Q: The target is the bacterial 50S ribosomal protein L6, with this sequence: MTPRLEITHTGYRAVLAGKKLQLALGFSHPIEIDPPAGITFTVETPQKLKVSGVDKEVVGEVAAKIRALRVPDPYKAKGVKYAGEYIRRKAGKAGKVGAAKA

The starting minibinder is: SEEYEEEQRITIPLIRHMTRLSLRVARNSPNKRELYEEALRNTRESAERYRNELPEVYREAMGLVKEIEEIIRGLQ

Folding the sequences together gives this model.
Amino acid sequence: MTPRLEITHTGYRAVLAGKKLQLALGFSHPIEIDPPAGITFTVETPQKLKVSGVDKEVVGEVAAKIRALRVPDPYKAKGVKYAGEYIRRKAGKAGKVGAAKA
Amino acid sequence: SEEYEEEQRITIPLIRHMTRLSLRVARNSPNKRELYEEALRNTRESAERYRNELPEVYREAMGLVKEIEEIIRGLQ
């Protein structure tokens, strides 16, 4: 009931600022997320965070939105993924195709 | 620029969705006024973070501020 998210690049990081989750994901500004009532963010390491709460629908929506902020690039796998999620990797080329995906 | 447009394209739906989620939770709570007021404070603070760097995000957030203010004004 407590989805965990992982950041797959050591240059990206999660930090807890009070109740708020701050995410450095390579944008010009850190992204800051305020938890809805009943939701708690926990940052276990700068690359590992979890979303906790009693309402599983709200927890799932929050976790899905965080993952969507930076979907892992299939060539370098840089981004936010669910813990244990397999990210399909492409061989043989640096970086060009993945930039076209939302 | 192109990078600013991408950040706004990602950030606007995030703020909109998270605010709407917070409002949904508040609507269904016995502490309705308290939770709406918390959402208002958070949304105002979020708007100020983006005021100078991501102006379309700021405008979206201020629109949400006004929506929340109207909700609070109508509580009775």
């Amino acid at each position: 009931m407590t989805p965990r998210l992982e950041i797959t690049h050591t240059g990206y990081r999660a930090v807890l600022a009070g109740k708020k989750l701050q995410l450095a994901l390579g944008f010009s500004h850190p992204i800051e997320i305020d938890p809805p009532a009943g939701i708690t963010f926990t940052v276990e390491t700068p690359q590992k965070l979890k979303v906790s709460g009693v309402d599983k629908e709200v927890v799932g929506e929050v976790a899905a939105k965080i993952r969507a902020l930076r979907v892992p690039d299939p060539y370098k796998a840089k981004g936010v993924k669910y813990a244990g999620e397999y990210i399909r990797r492409k061989a043989g080329k640096a970086g060009k195709v993945g930039a076209a995906k939302a | 620029s192109e990078e600013y447009e991408e950040e706004q394209r990602i950030t606007i739906p995030l703020i909109r969705h998270m605010t709407r989620l917070s409002l949904r939770v508040a609507r269904n709570s016995p502490n309705k006024r308290e939770l709406y007021e918390e959402a208002l404070r958070n949304t105002r603070e979020s708007a100020e973070r983006y005021r100078n760097e991501l102006p379309e995000v700021y405008r979206e957030a201020m629109g949400l501020v006004k929506e929340i203010e109207e909700i609070i004004r109508g509580l009775q």

A: All the structures and outcomes that follow are computed predictions about the binding interface, not measurements.

Q: The binder's H17 hydrogen-bonds to the target's E61 and rests on K65, its R24 forms salt bridges with E57 and E61, and its N42 lies against D34. Could H17E/R24Q/N42W boost predicted binding?

A: No, it is predicted to reduce binding sharply, and the model finds no reliable placement for the binder. Adding a negative charge and removing a positive one beside the target's glutamates is a plausible cause, though the bulky tryptophan may contribute.

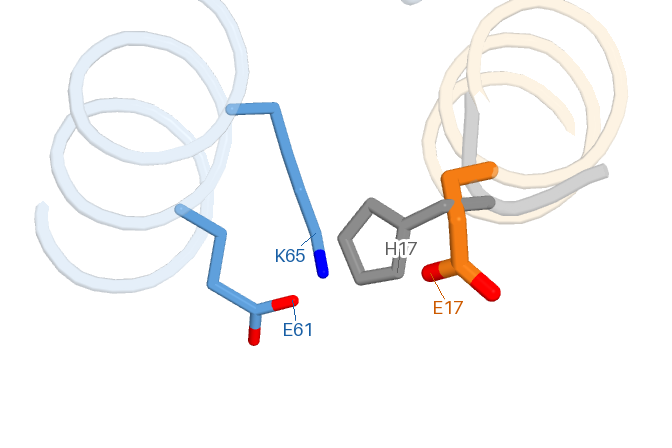
Binder mutation H17E with the target's E61 and K65, showing the old side chain in gray, the new one in orange and target residues in blue. Only one of the repeated predictions is pictured each time, with dashes for its possible hydrogen bonds; only those that persist from model to model count as bonds in the text.

Q: P13 in the binder's first helix and S46 in its second make no consistent target contact. Would P13D/S46A make the binder better?

A: Probably, yes, and this variant becomes the baseline. D13 forms a salt bridge with the target's K65, while A46 stays out of contact. The charge pair may explain the gain, but replacing proline and serine could also steady the helices.

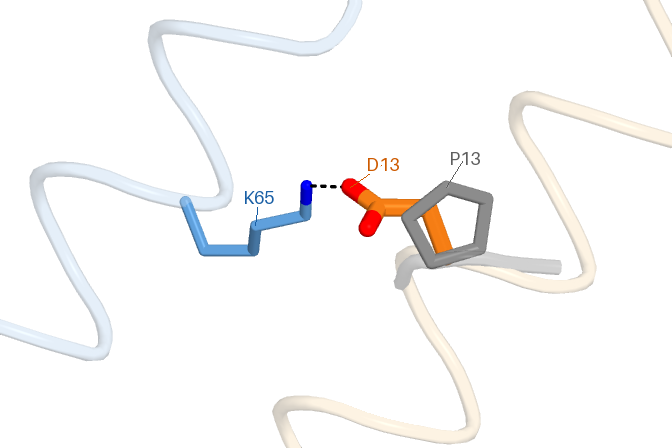
Binder mutation P13D with the target's K65.

Q: The binder's M18 nestles against the target's I33, P36 and V62. Its N42 touches D34, and its E45 pairs with K20 while sitting near the like-charged D34. Is binding better after M18P/N42Q/E45M, or not?

A: Not. It's predicted to be much worse. P18 keeps only the target's P36, Q42 and M45 hardly reach the target, and the binder's V25 and L35 lose contacts, despite a few gains elsewhere. Proline probably both underfills the hydrophobic patch and distorts the first helix.

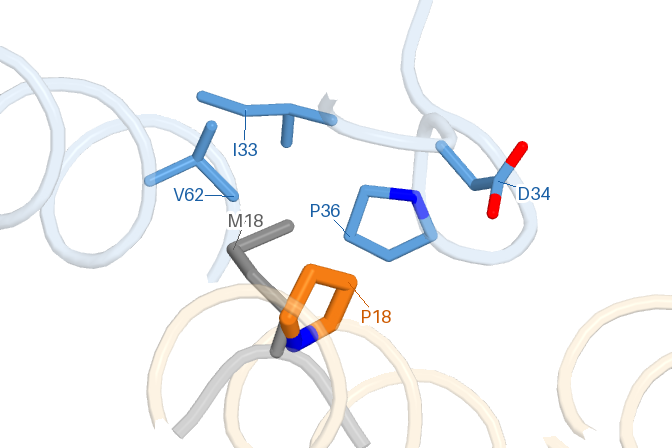
Binder mutation M18P with the target's I33, D34, P36 and V62.

Q: In the baseline, the binder's T11 grazes the target's I31, H17 rests on K65, and Y58 in the third helix has no regular contact. Could T11N/H17F/Y58H strengthen modelled binding?

A: Yes, it is predicted to, and all three mutations are carried forward. F17 lies against both E61 and K65 of the target, while N11 and H58 add no contacts. Those charged target side chains have nonpolar stems that a phenyl ring can cover, so F17 is the likeliest contributor, though it is not tested alone.

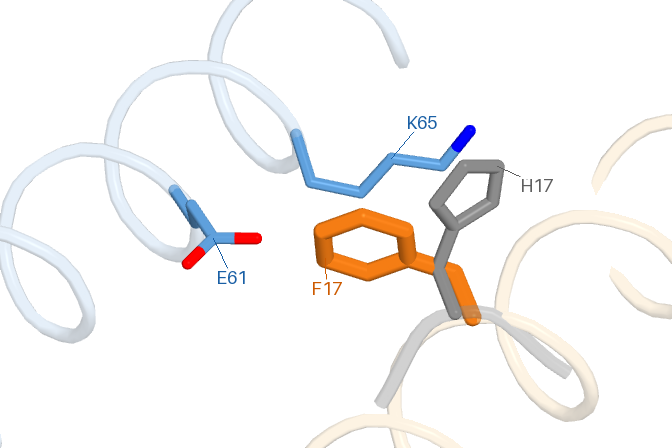
Binder mutation H17F with the target's E61 and K65.

Q: The binder's D13 pairs with the target's K65, and M18 sits on I33, P36 and V62. Would D13Q/M18R improve the design?

A: Probably not; it looks far worse. Q13 only brushes K65, and R18 leaves the hydrophobic patch for a salt bridge with the target's D34. Although the binder's F17 now reaches V62, the new contacts seem a poor trade for the lost packing and the K65 pairing.

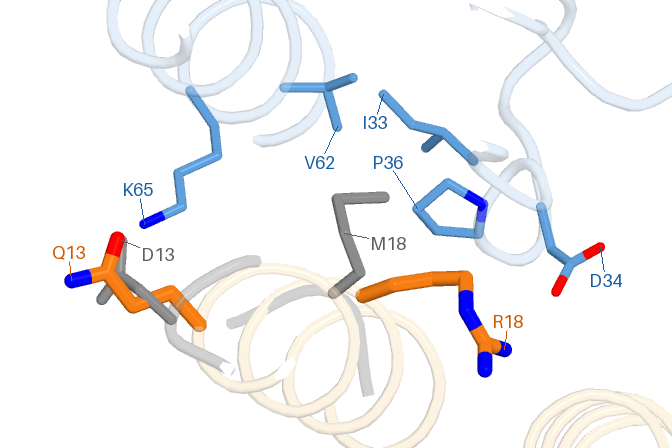
Binder mutations M18R and D13Q with the target's I33, D34, P36, V62 and K65.

Q: The binder's E3 skims the target's R70, I10 leans on F27, and N42 lies against D34. Is binding better after E3Q/I10D/N42D?

A: No, the prediction is worse. Q3 makes no lasting contact, and D10 scarcely touches F27. D42 gains a salt bridge with the target's K19 but sits beside the negative D34. That repulsion and the loss of a nonpolar partner for F27 could each be costly.

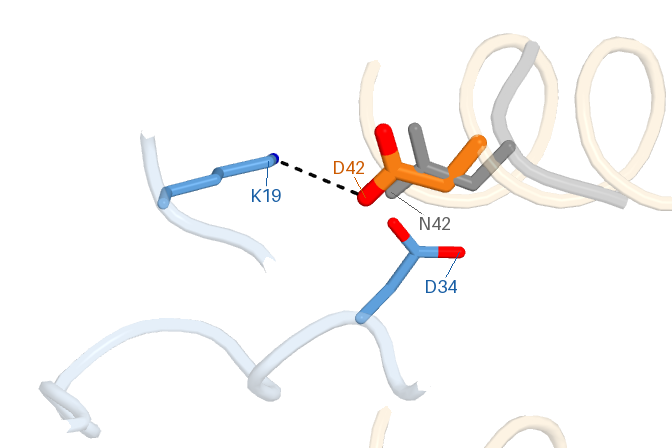
Binder mutation N42D with the target's K19 and D34.

Q: On the binder's second helix, E45 forms a salt bridge with the target's K20, and E53 rests on H29. Could E45D/E53H boost computed binding?

A: No, binding is expected to stay about level, so the baseline stands. The shorter D45 loses K20, while H53 stays against H29 and hydrogen-bonds to it. Either the K20 bridge is worth little or the new bond offsets its loss.

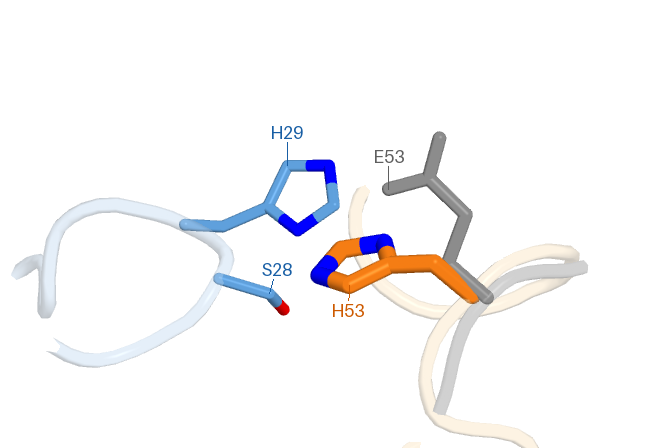
Binder mutation E53H with the target's S28 and H29.

Q: The binder's E7 lies against the target's F27 and S28, hydrogen-bonding to S28 and to the backbone of both S28 and H29. Its I10 touches F27, and E45 pairs with K20. Would E7R/I10V/E45D make the binder better?

A: Probably not; it looks worse. R7 merely rests on H29, V10 keeps F27, and D45 again loses K20. Since E45D was tolerated alongside E53H, suspicion falls mainly on E7R. Glutamate can accept hydrogen bonds from backbone amides in this target loop, which arginine's side chain cannot.

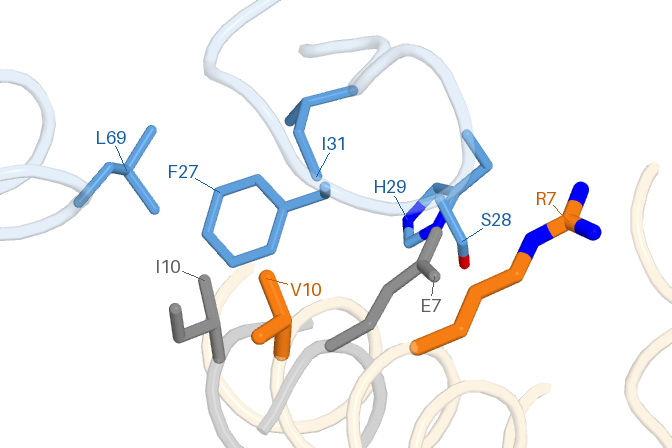
Binder mutations E7R and I10V with the target's F27, S28, H29, I31 and L69.

Q: With the binder's E7 bonded to that loop and D13 paired with the target's K65, is binding better after E7N/D13Y, or not?

A: Not. It's predicted to be much worse. N7 keeps the target's F27 and a hydrogen bond to S28, but loses both backbone bonds. Y13 lies against K65 and hydrogen-bonds to it, without the salt bridge. Neutral side chains appear to be weak substitutes at one or both sites.

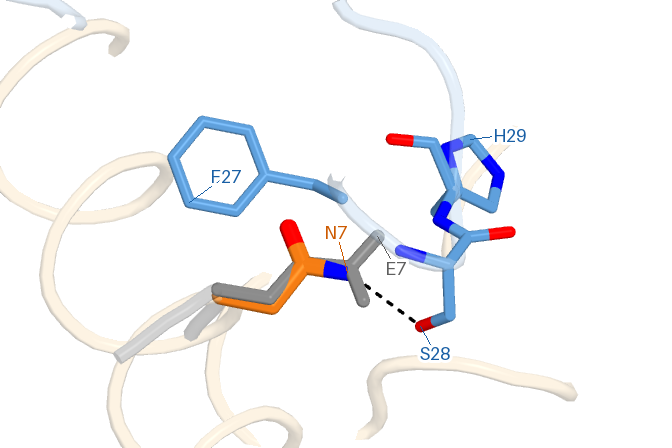
Binder mutation E7N with the target's F27, S28 and H29.

Q: The binder's E7 holds the target's F27 to H29 stretch, and L35 touches A37. Could E7Y/L35F tighten predicted binding?

A: No, the modelled binding is weaker. Y7 spreads over the target's F27, H29 and I31 and bonds to the backbone of P30, but the original hydrogen bonds are gone. F35 loses A37, and the binder's N42, R49 and E53 also give up packing. The larger rings may shift how the second helix sits.

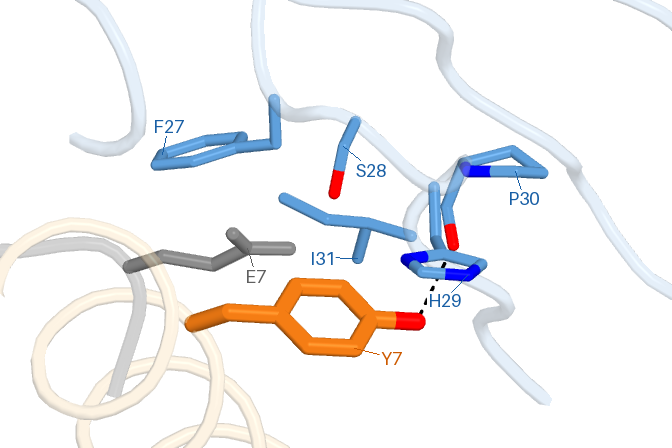
Binder mutation E7Y with the target's F27, S28, H29, P30 and I31.

Q: The binder's L14 contacts the target's I33, K65 and L69, and L21 contacts P36, V58 and E61. Its R49 forms a salt bridge with E32, close to the like-charged K20. Would L14E/L21V/R49Q be an improvement?

A: Probably not; it looks far worse. E14 puts a charge among the target's I31, I33 and L69, V21 reaches only P36, and Q49 makes just a hydrogen bond to E32. Burying a carboxylate and shortening a central nonpolar side chain are both plausible causes.

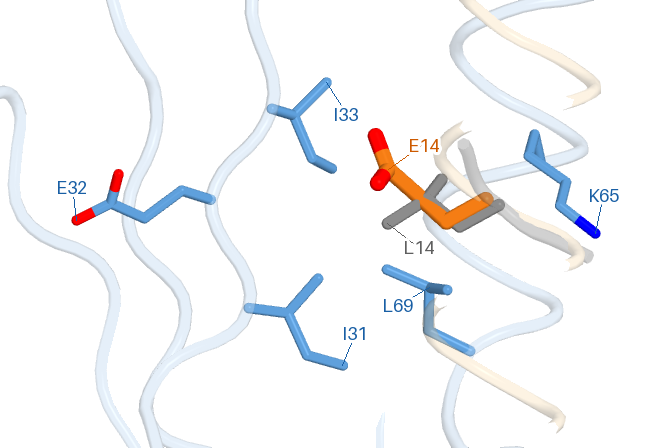
Binder mutation L14E with the target's I31, E32, I33, K65 and L69.

Q: The binder's E7 bonds to the target's S28 and H29, I10 touches F27, and L14 touches I33, K65 and L69. Is binding better after E7L/I10L/L14I?

A: No, it's expected to be worse. L7 lies on F27 and H29 without hydrogen bonds, L10 adds the target's I31, and I14 loses L69. The binder's L35 also leaves A37. Extra nonpolar contact apparently does not repay these losses.

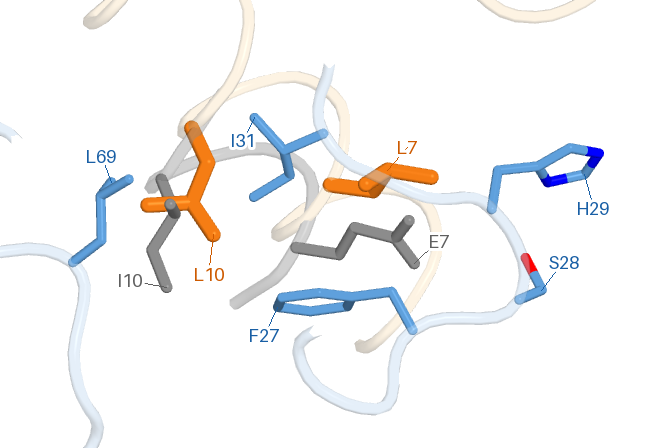
Binder mutations E7L and I10L with the target's F27, S28, H29, I31 and L69.

Q: The binder's F17 covers the target's E61 and K65, E53 rests on H29, and the loop residue L54 grazes H29. Could F17Q/E53R/L54G boost modelled binding?

A: No, it is predicted to weaken binding. Q17 keeps only K65, R53 still meets H29, and G54 has no stable contact. This fits the idea that the ring at 17 is useful, although glycine might also loosen the binder's loop.

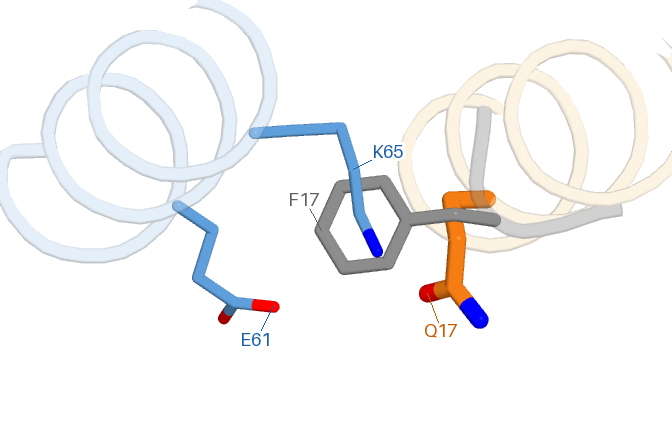
Binder mutation F17Q with the target's E61 and K65.

Q: The binder's I10 sits on the target's F27, N42 sits on D34, and L54 brushes H29. Would I10F/N42R/L54T make the binder better?

A: Probably not; it looks much worse. F10 reaches the target's F27, I31 and L69, and R42 gains a salt bridge with D34 and a bond to the P35 backbone, while T54 drifts out of contact. However, the binder's E7 loses its bond to H29, M18 loses V62, and L21 loses E61. The larger side chains may push the first helix out of position.

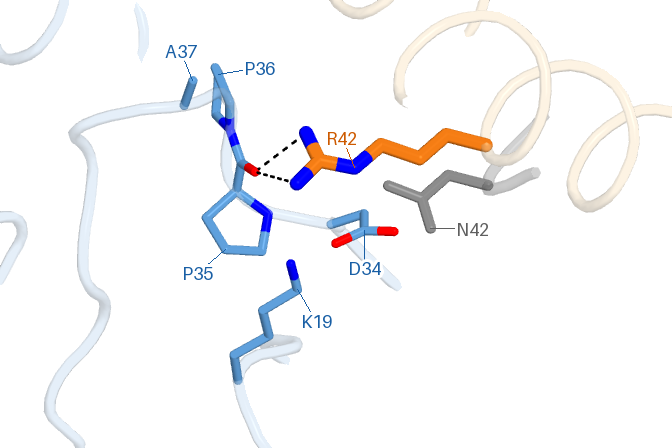
Binder mutation N42R with the target's K19, D34, P35, P36 and A37.

Q: The binder's E7 bonds to the target's S28 and H29, L35 touches A37, and E45 pairs with K20. Is binding better after E7N/L35Y/E45R, or not?

A: Not. The prediction is worse. N7 touches the target's F27 and H29 and bonds to S28, but again lacks the backbone bonds. Y35 keeps A37, and R45 pairs with D34 instead of K20. The drop is smaller than with E7N/D13Y, which hints that losing D13 mattered there.

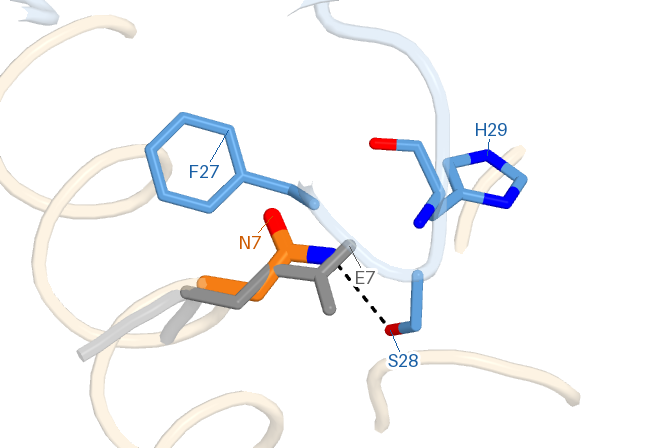
Binder mutation E7N with the target's F27, S28 and H29.

Q: The binder's E45 has its salt bridge to the target's K20, and E53 lies on H29. Could E45Q/E53H strengthen predicted binding?

A: No, computed binding stays about level, and the mutations are not kept. Q45 hydrogen-bonds to K20, and H53 rests on H29. Together with E45D/E53H, this suggests that neither binder position needs its negative charge.

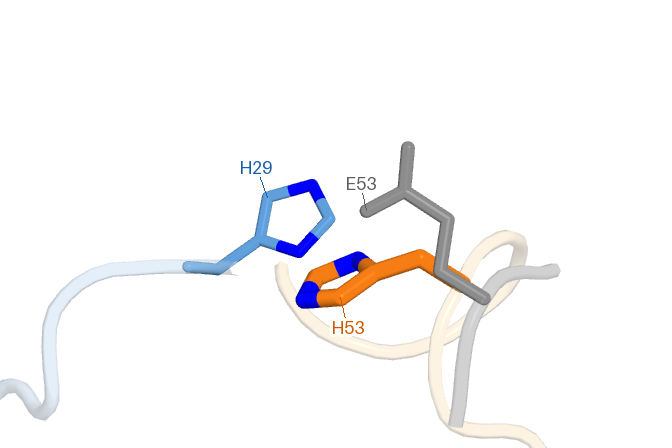
Binder mutation E53H with the target's H29.

Q: The binder's R24 forms a salt bridge with the target's E61, and E53 touches H29. Would R24L/E53S improve the binder?

A: Probably not; it looks worse. L24 finds no steady partner, and the binder's L21 also loses E61, while S53 keeps H29. Because position 53 tolerates histidine and retains its contact here, the missing arginine is the likelier cause.

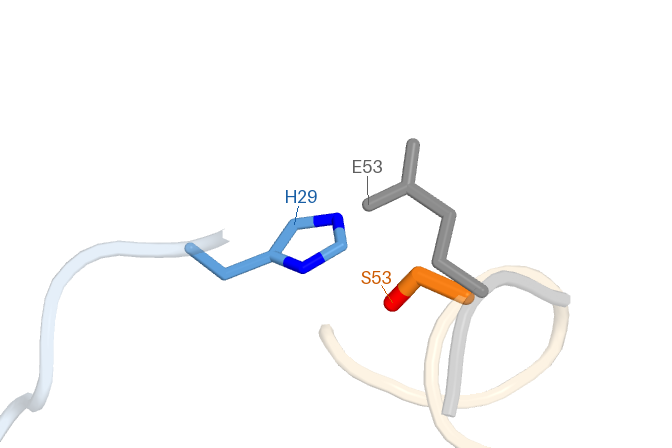
Binder mutation E53S with the target's H29.

Q: The binder's S22 just brushes the target's P36, and E53 rests on H29. Is binding better after S22Q/E53I?

A: Not better; it's predicted to be about the same. Q22 settles against P36 and I53 keeps H29, but the binder's M18 loses V62 and L21 loses E61. The gain and losses may cancel, so the baseline stays.

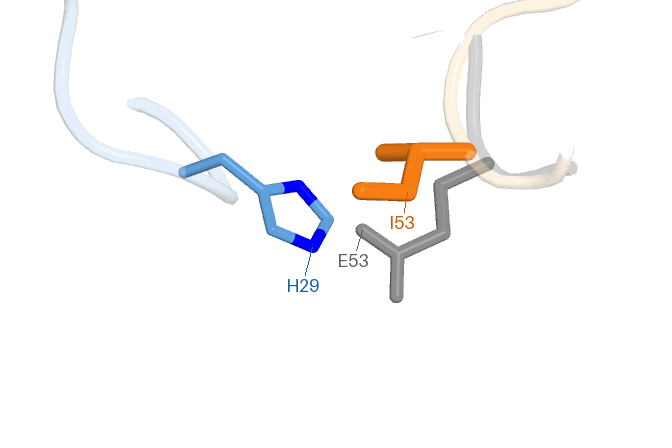
Binder mutation E53I with the target's H29.

Q: Which design comes out best overall?

A: It is the baseline carrying T11N/P13D/H17F/S46A/Y58H, predicted to bind far better than the start, with a confidently modelled interface. Its sequence is: SEEYEEEQRINIDLIRFMTRLSLRVARNSPNKRELYEEALRNTREAAERYRNELPEVHREAMGLVKEIEEIIRGLQ

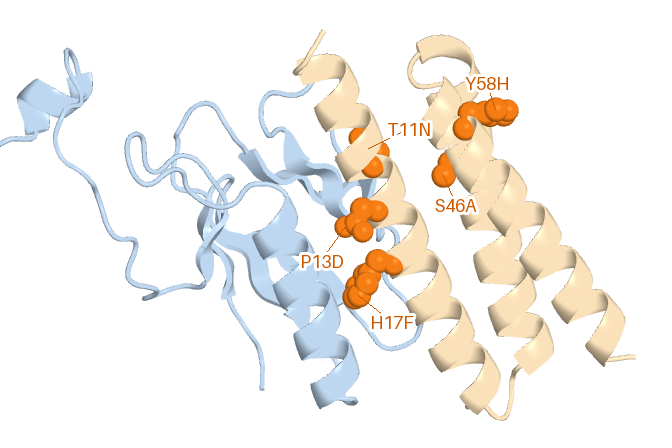
The whole final complex, with the target in pale blue, the binder in pale orange and the side chains that differ from the start as orange spheres.

Q: What does this target want from a binder?

A: The predictions favor a first helix with a well-fitted nonpolar face, though mutations come in groups and individual roles are inferred. The binder's L14, M18, L21 and V25 cover the target's I33, P36, A37, V58, V62 and L69. Its I10 meets F27, and an aromatic ring at 17 lies across E61 and K65.

Around that face, the models favor glutamate at binder position 7 for the target's S28 and H29 backbone, aspartate at 13 for K65, and arginine at 24 for E61. The binder's E6 also pairs with R70, and its R49 with E32, though their value is less clear. Binder positions 22, 45 and 53 appear more forgiving.

The predictions argue against charges or proline in the nonpolar face, and against giving up E7, since every variant replacing it fares worse. Added bulk at 10 or 42 also looks risky, because new contacts can come at the expense of the first helix's fit.